# Editing an antibody against a DUF192 protein

The target is a DUF192 domain-containing protein from Chengkuizengella, possibly just one domain of it: MRVINQGNDVVIAKQVRSAHTFFSRLKGLMFKKHFFHDDALHITPCSQIHTYFMKFPIDVVYLNVDFKVVGIEQNLSPWKLGKKFKHVKSVIELPPGSVKKTGLNTGDTIYFKKN

The starting antibody Fv, numbered sequentially along each chain: VH: EVKLHQSGAELVNPGASVKISCKAPGYTNTNYYFEWVKQRPGHGLEWIGEILFVDGDTNYNEKFKDKATFTADTSSNTAYMQLSSLTSDDSAVYYCAKGAFRYWGQGTTVTVSS VL: DIELTQSPSSMYASLGERVTITCKASQDVYKGVNWFQQKPGKSPKTLIYHSDKLLDGVPSRFSGSGSGQDYSLIISSLEFEDMGIYYCLQNFEVPETFGGGTKLELK

Backbone model:
């Protein structure tokens, strides 16, 4: 799956892995050294994330049911609890700097495309 | 309205190669795909493939993987498609598109002489 | 590969008539459907993206709807300039695929 900004078709991530199970959602990117080849992690369902046991910062994109961006945290350090945002149904975790590089903003809508 | 500008019509011999250019106007973010499409009378529209402009990563329709080669030049904001070993079946109008097909080029007619 | 079955293949309609063109996907495409208009000798022009989003500058008489496997393009009141061939495309899954087209002619 790739993630794309619906408004301008800018690619946010070329490869997105999903975490749907209770344990995969809980584990996330814990104990990993970095994202592999600009991969991303889509955690669904999810309303809040943490970076406990992570070894690198991440960009965090908070999505409602329609995949509208309702919150962004850039360069969230390890050992933090992510912010709460209203109406969050899922979260995308990205390599640090991805949000700035791609120009993704709160209010944008994203969509998924199967590779 | 965003317009993609393609190179001009080509009349070529069988077995030759042709290289079609597709230029996006202005300077834009490079994290997007250029799409390539073939249109022949009676065959509709066929997706040839795509290239991610920022890094040159490609996805080809299996049908065209031995026919088409994509390249990109980010400094000139231009994508290229080379068609090789041309036959009469390659005579068509070729389009580039951008923004998940929101913006199309004007088309490039390739005619392979018999 | 995802097949798109577009219906009808051709049709005649009168000015002011409501026109509906359908596109059925062989599997769920999650609203990854675009609609295009093509006039003779011209490149395709995008009308609708993501099933129901009107591209800027496209007349409001055009609309799209659908989800899952079933998608429609609707012209609420046909105008003379709406004659041409209409195509759907799925862009949810690679390889991307087009419908066979619908030729729309004045009655």
């Amino acid at each position: 799956m790739r993630v794309i900004n619906q408004g301008n078709d800018v690619v946010i991530a070329k490869q997105v892995r999903s975490a749907h199970t209770f344990f995969s959602r809980l584990k996330g990117l814990m104990f990993k050294k970095h994202f592999f080849h600009d991969d991303a992690l889509h955690i669904t369902p999810c309303s809040q994330i943490h970076t406990y046991f992570m070894k690198f910062p991440i960009d965090v994109v908070y999505l409602n049911v329609d995949f509208k961006v309702v919150g962004i945290e850039q360069n969230l350090s390890p050992w933090k609890l992510g912010k709460k945002f209203k109406h969050v149904k899922s979260v995308i975790e990205l390599p640090p700097g991805s949000v700035k590089k791609t120009g993704l903003n709160t209010g944008d809508t994203i969509y998924f495309k199967k590779n | 309205e965003v317009k993609l500008h393609q190179s001009g019509a080509e009349l070529v011999n069988p077995g030759a190669s042709v290289k079609i250019s597709c230029k996006a106007p202005g300077y834009t973010n490079t994290n997007y795909y250029f799409e390539w499409v073939k249109q022949r009378p009676g065959h509709g529209l066929e997706w040839i493939g795509e290239i991610l402009f920022v890094d040159g990563d490609t996805n080809y329709n299996e049908k065209f993987k031995d026919k088409a080669t994509f390249t990109a030049d980010t400094s000139s904001n231009t994508a290229y498609m080379q068609l090789s070993s041309l036959t009469s079946d390659d005579s068509a109008v070729y389009y580039c598109a951008k923004g998940a097909f929101r913006y199309w080029g004007q088309g490039t007619t390739v005619t392979v002489s018999s | 590969d995802i097949e798109l079955t577009q219906s009808p293949s051709s049709m005649y309609a009168s000015l002011g008539e409501r026109v509906t063109i359908t596109c059925k996907a062989s599997q769920d495409v999650y609203k990854g459907v675009n609609w295009f208009q093509q006039k003779p000798g011209k490149s395709p022009k995008t009308l609708i993206y993501h099933s129901d989003k009107l591209l800027d500058g496209v007349p409001s008489r055009f609309s799209g709807s659908g989800s899952g496997q079933d998608y429609s393009l609707i012209i609420s009141s046909l105008e003379f300039e709406d004659m041409g061939i209409y195509y759907c495309l799925q862009n949810f899954e690679v390889p991307e695929t087009f419908g066979g087209g619908t030729k729309l002619e004045l009655k």

All structures and changes in binding described here are computed predictions, not measurements.

## Round 1: Heavy-chain Asp55→Tyr

Problem: Heavy-chain Asp55, in CDR-H2, forms a salt bridge with target Lys14. What happens when an aromatic ring replaces the acid?

Solution: Predicted binding is sharply reduced. Tyr55 rests against target His37 and Asp38, and the salt bridge is gone. The new packing apparently cannot repay the loss of a charge partner for the lysine, so Asp55 stays.

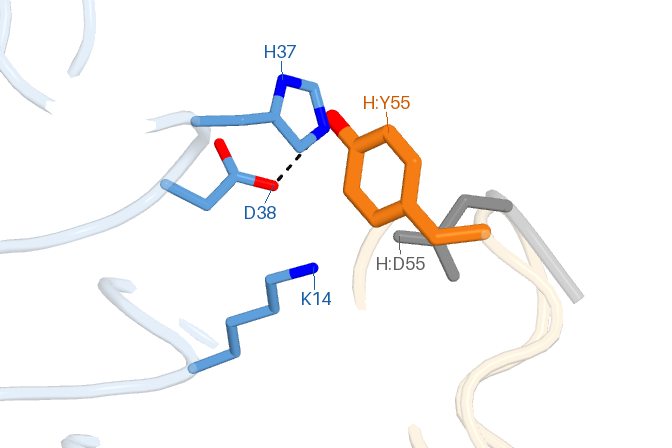
Heavy-chain Asp55→Tyr with target Lys14, His37 and Asp38; in close-ups the old side chain is gray, the new one orange and the target's residues blue. Each close-up shows one of several predicted models, with close polar atoms joined by dashes; the text goes by what most predictions agree on, which may be fewer bonds.

## Round 2: Heavy-chain Asn31→Asp

Problem: Heavy-chain Asn31, in CDR-H1, makes a backbone-to-backbone hydrogen bond with target Val11. How does an acid of similar shape fare here?

Solution: Predicted affinity decreases steeply, and the variant cannot be placed on the target with confidence. There are no reliable contacts to explain why, though a negative charge may be costly beside a backbone pairing, where it could be partly shielded from water. Asn31 is retained.

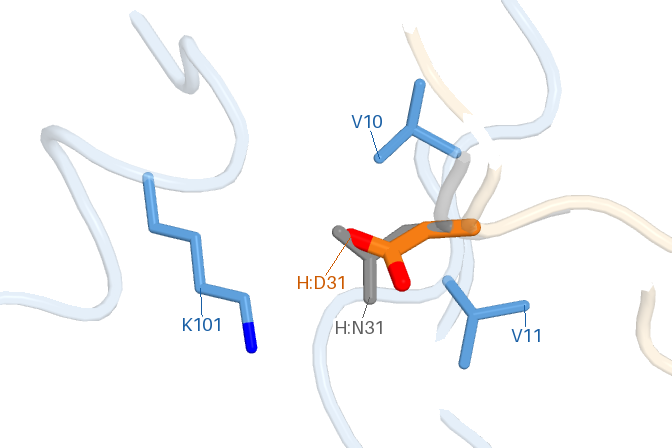
Heavy-chain Asn31→Asp with target Val10, Val11 and Lys101.

## Round 3: Heavy-chain Tyr33→Phe

Problem: Heavy-chain Tyr33, in CDR-H1, lies against target Arg2 and Val11. What does removing its hydroxyl do?

Solution: Predicted binding is essentially unchanged. Phe33 touches the same residues, which suggests that the ring does the work: a flat face suits both the arginine side chain and the nonpolar valine. The baseline keeps Tyr33.

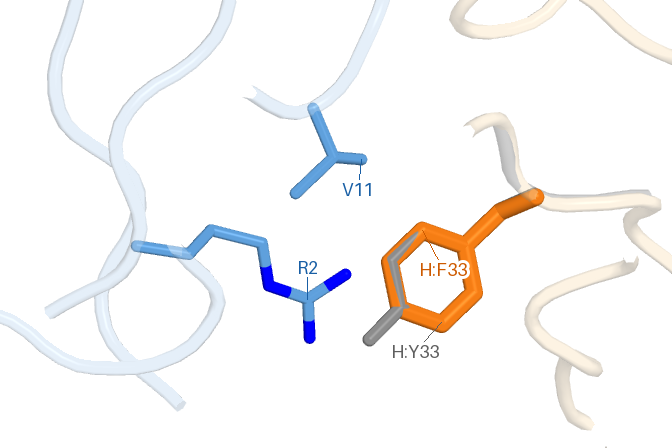
Heavy-chain Tyr33→Phe with target Arg2 and Val11.

## Round 4: Heavy-chain Asp57→Glu

Problem: Heavy-chain Asp57, in CDR-H2, also pairs with target Lys14. Does lengthening this acid by one carbon matter?

Solution: Predicted affinity holds about level. Glu57 preserves the salt bridge, probably because glutamate and lysine are flexible enough to absorb the extra length. The edit is not carried forward.

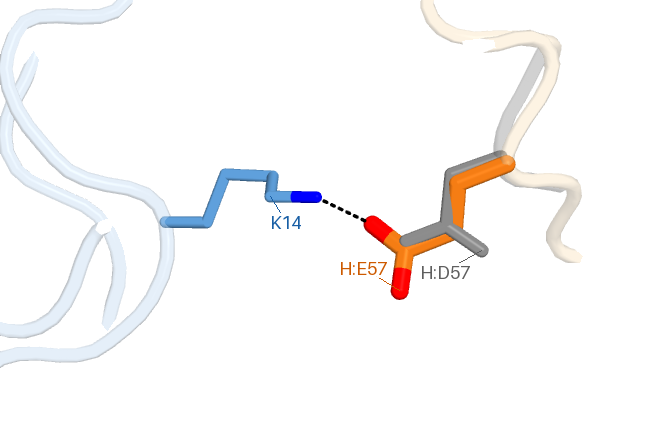
Heavy-chain Asp57→Glu with target Lys14.

## Round 5: Light-chain Phe92→Gln

Problem: Light-chain Phe92, in CDR-L3, packs against target Met1 and Lys114, and its backbone hydrogen-bonds to that of Lys114. What follows from trading the ring for a polar amide?

Solution: Predicted binding is reduced. Gln92 keeps the backbone pairing and adds a hydrogen bond to the backbone of target Phe112, but gives up the packing. The ring's nonpolar surface seems worth more than the added bond, and Phe92 remains.

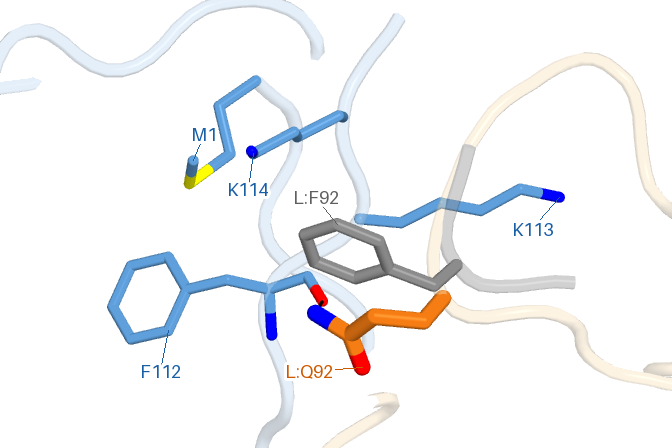
Light-chain Phe92→Gln with target Met1, Phe112, Lys113 and Lys114.

## Round 6: Heavy-chain Tyr33→Asn

Problem: Heavy-chain Tyr33 covers target Arg2 and Val11 with its ring. How does a short, polar side chain compare?

Solution: The result is a large decrease in predicted affinity, so the baseline stands. Asn33 only grazes Arg2 and Val11. Set beside the phenylalanine of round 3, this points to a need for a broad ring that reaches the target.

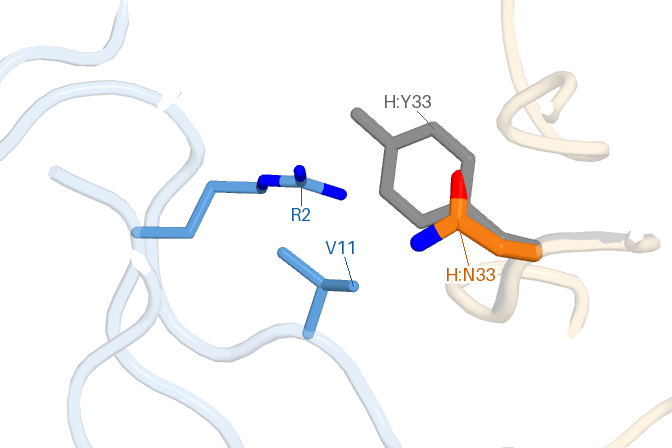
Heavy-chain Tyr33→Asn with target Arg2 and Val11.

## Round 7: Light-chain Glu93→Tyr

Problem: Light-chain Glu93, in CDR-L3, lies along target Lys114 and forms a salt bridge with it. What does tyrosine do in its place?

Solution: Predicted affinity decreases. Tyr93 still leans on Lys114, and light-chain Phe92 gains contact with target Phe112 and Lys113. However, the salt bridge disappears, as does the backbone hydrogen bond between light-chain Val94 and target Lys114. Those polar losses likely outweigh the extra packing, and Glu93 is kept.

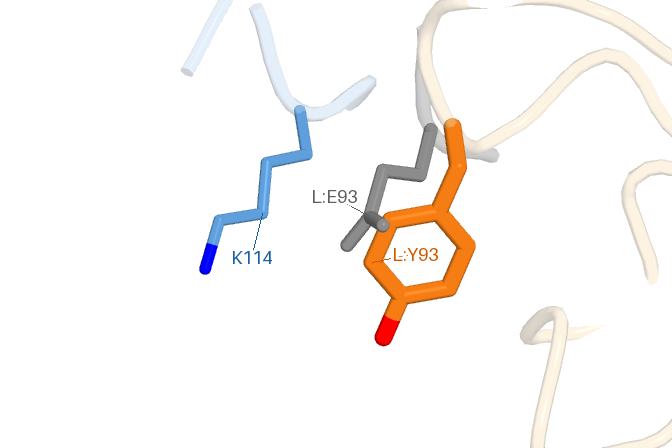
Light-chain Glu93→Tyr with target Lys114.

## Round 8: Light-chain Phe92→Leu

Problem: Light-chain Phe92 sits against target Met1 and Lys114 and pairs with the lysine's backbone. How does leucine, nonpolar but branched, perform?

Solution: Predicted binding is greatly reduced, and no trustworthy bound arrangement emerges. Nonpolar character alone appears insufficient, perhaps because the site prefers a flat ring. The contacts do not explain why leucine fares worse than glutamine. Phe92 stays.

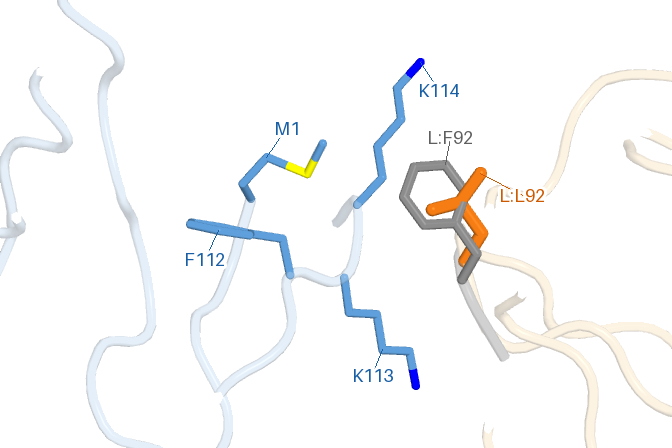
Light-chain Phe92→Leu, overlaid on the baseline's pose, with target Met1, Phe112, Lys113 and Lys114.

## Round 9: Light-chain Glu96→Asp

Problem: Light-chain Glu96, in CDR-L3, packs against target Lys113 and makes a salt bridge with it. What is the effect of shortening this acid?

Solution: Predicted binding is improved, and the variant becomes the baseline. Asp96 keeps the salt bridge without the packing, while heavy-chain Glu50 loses its own bridge to Lys113. These contacts alone do not account for the gain. Possibly the shorter acid holds the lysine in a better position, or has less flexibility to lose on binding.

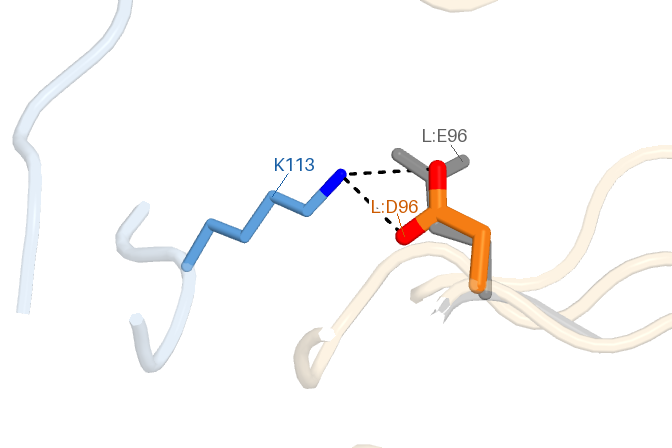
Light-chain Glu96→Asp with target Lys113.

## Round 10: Light-chain Phe92→Trp

Problem: In the new baseline, light-chain Phe92 still contacts target Met1 and Lys114. What does a larger aromatic side chain bring?

Solution: Predicted affinity is about the same. Trp92 retains that packing and the backbone bond to Lys114, and also reaches target Phe112 and Lys113. The position seems to want an aromatic ring without rewarding extra size, so the baseline continues with Phe92.

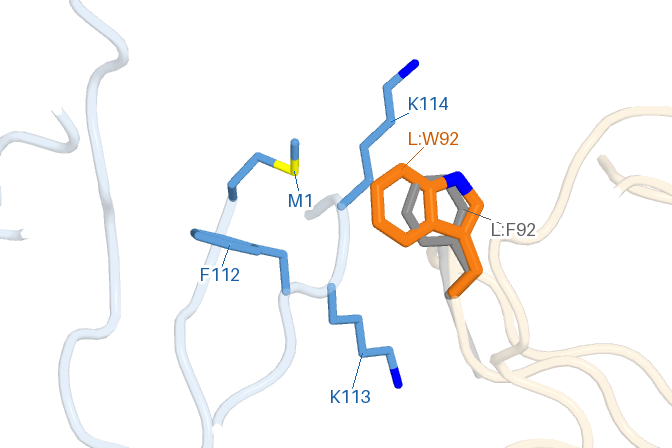
Light-chain Phe92→Trp with target Met1, Phe112, Lys113 and Lys114.

## Round 11: Light-chain Ser51→Ala

Problem: Light-chain Ser51, in CDR-L2, has no consistent contact with the target. Does losing its hydroxyl make a difference?

Solution: Predicted binding is effectively unchanged. Ala51 also stays clear of the target, and the loop presumably accommodates either small residue. Ser51 is left in place.

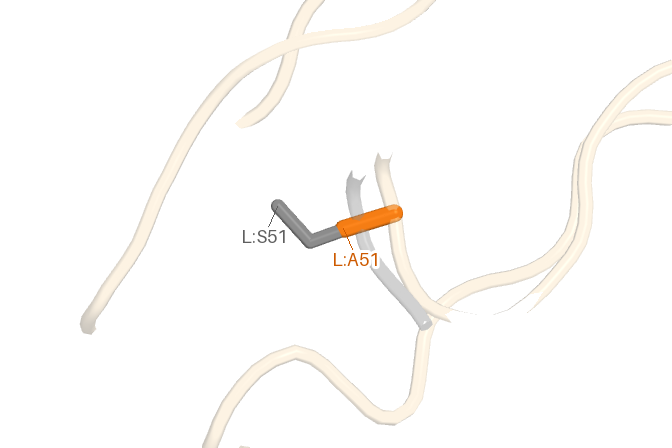
Light-chain Ser51→Ala, with no target residue near enough to be drawn.

## Round 12: Light-chain Tyr49→Val

Problem: Light-chain Tyr49, a framework residue, just brushes target Gln6. What happens when it shrinks to valine?

Solution: Predicted affinity hardly moves. Val49 makes no lasting contact with the target, while neighboring light-chain His50 picks up packing against target Tyr111. The tyrosine's glancing contact probably contributes little, and the edit is not adopted.

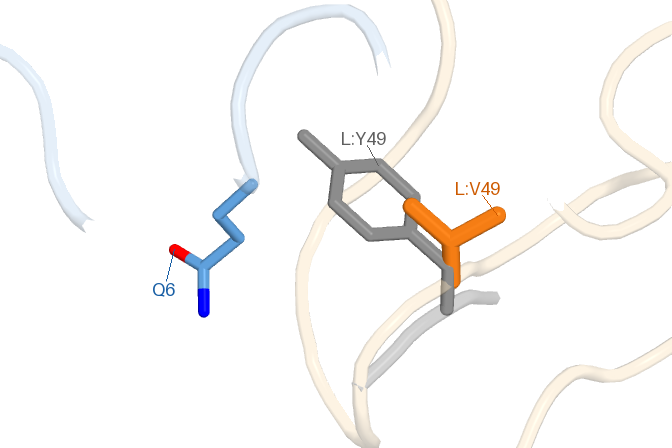
Light-chain Tyr49→Val with target Gln6.

## Round 13: Heavy-chain Asn31→Phe

Problem: Heavy-chain Asn31 meets target Val11 backbone to backbone. How does a bulky, uncharged ring behave here?

Solution: Predicted binding is roughly unchanged, and Asn31 stays. Phe31 maintains the backbone bond and adds packing against target Lys101, in a helix. Since such a different shape is tolerated, the aspartate's charge looks like the more plausible cause of the drop in round 2.

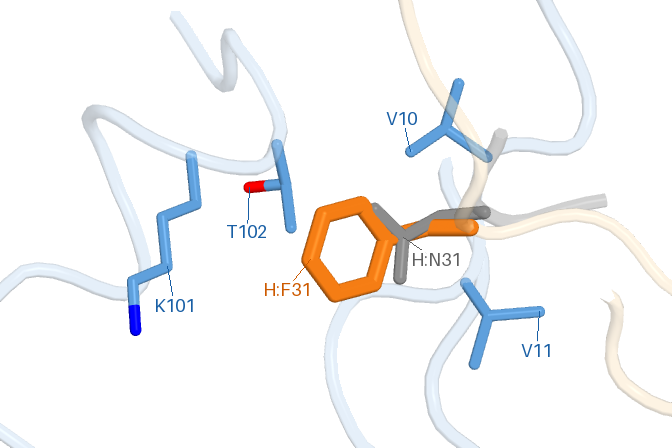
Heavy-chain Asn31→Phe with target Val10, Val11, Lys101 and Thr102.

## Round 14: Heavy-chain Asp55→Ser

Problem: Heavy-chain Asp55 is salt-bridged to target Lys14. What comes of a small, neutral, polar replacement?

Solution: Predicted affinity decreases, and Asp55 is retained. Ser55 makes only slight contact with Lys14. Serine and tyrosine differ greatly in size yet both lose the bridge and both lower predicted binding, so the negative charge is likely what counts.

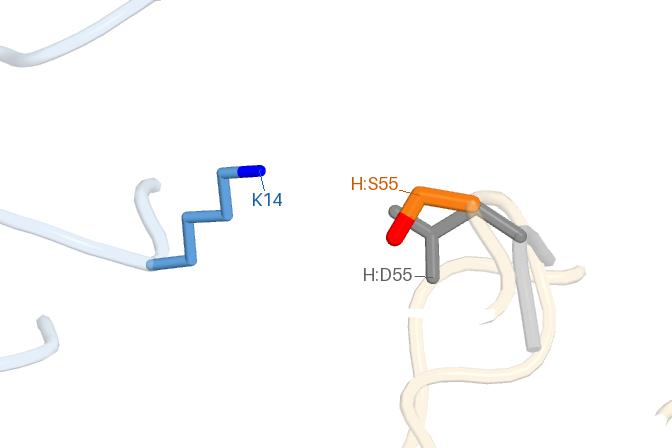
Heavy-chain Asp55→Ser with target Lys14.

## Round 15: Heavy-chain Tyr33→Gly

Problem: Heavy-chain Tyr33 presses against target Arg2 and Val11. What happens with no side chain at all?

Solution: Predicted binding is strongly reduced, and the position of the antibody on the target becomes uncertain. Glycine probably leaves a gap where the ring was and may loosen the loop as well. Tyr33 remains.

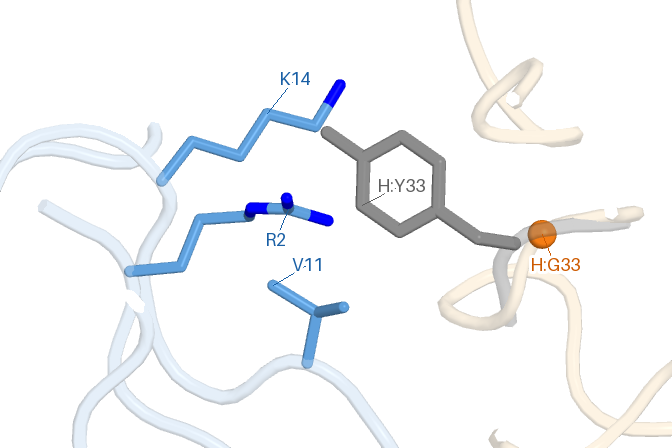
Heavy-chain Tyr33→Gly with target Arg2, Val11 and Lys14.

## Round 16: Heavy-chain Leu52→Phe

Problem: In the baseline, heavy-chain Leu52, in CDR-H2, packs against target Val11 and Lys14. How does an aromatic ring compare?

Solution: Predicted affinity increases, and the edit is kept. Phe52 touches the same residues, perhaps covering the valine and the lysine's carbon chain more fully. CDR-H1 contacts also shift: heavy-chain Asn31 and Tyr32 gain hydrogen bonds to the backbones of target Val11 and Asn8, respectively, while heavy-chain Asn29 lets go of target Val10 and Lys101. Heavy-chain Asp55 ends up near the like-charged target Asp38. The benefit may come from the ring, the rearrangement or both.

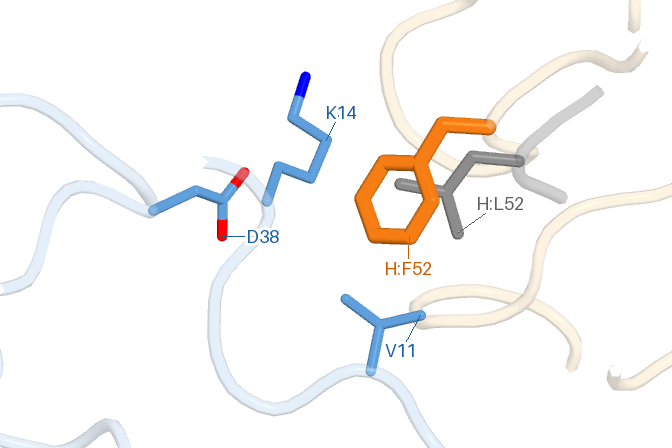
Heavy-chain Leu52→Phe with target Val11, Lys14 and Asp38.

## What this target wants from a binder

The best design carries light-chain Glu96→Asp + heavy-chain Leu52→Phe. Its predicted binding is greatly improved over the start, and its interface is modelled with confidence.

Its sequence: VH: EVKLHQSGAELVNPGASVKISCKAPGYTNTNYYFEWVKQRPGHGLEWIGEIFFVDGDTNYNEKFKDKATFTADTSSNTAYMQLSSLTSDDSAVYYCAKGAFRYWGQGTTVTVSS VL: DIELTQSPSSMYASLGERVTITCKASQDVYKGVNWFQQKPGKSPKTLIYHSDKLLDGVPSRFSGSGSGQDYSLIISSLEFEDMGIYYCLQNFEVPDTFGGGTKLELK

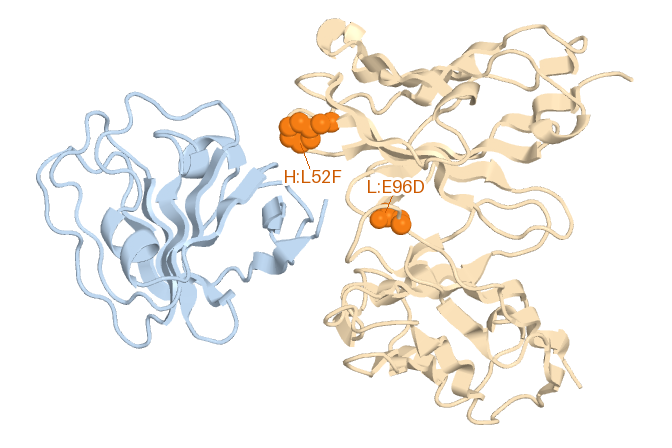
The whole final complex, with the target pale blue, the binder pale orange and the side chains that differ from the start as orange spheres.

The predictions favor acids facing the target's lysines: heavy-chain Asp55 and either Asp or Glu at heavy-chain 57 for Lys14, light-chain Glu93 for Lys114, and the short light-chain Asp96 for Lys113. They also favor aromatic rings at heavy-chain 33 and 52, over target Arg2, Val11 and Lys14. Light-chain 92 does best as Phe or Trp, although only its backbone bond persists in the final model.

Backbone pairing runs from heavy-chain 31 to target Val11, and from light-chain 92 and 94 to target Lys114. Heavy-chain Glu50 and Arg102 form salt bridges with target Arg2 and Asp9, respectively, and light-chain His50 hydrogen-bonds to target Gln6, but no edit tests these residues directly. Light-chain 49 and 51 tolerate the smaller residues tried.

The predictions argue against removing the charge at heavy-chain 55 or light-chain 93, placing aspartate at heavy-chain 31, and giving up the ring at heavy-chain 33 or light-chain 92.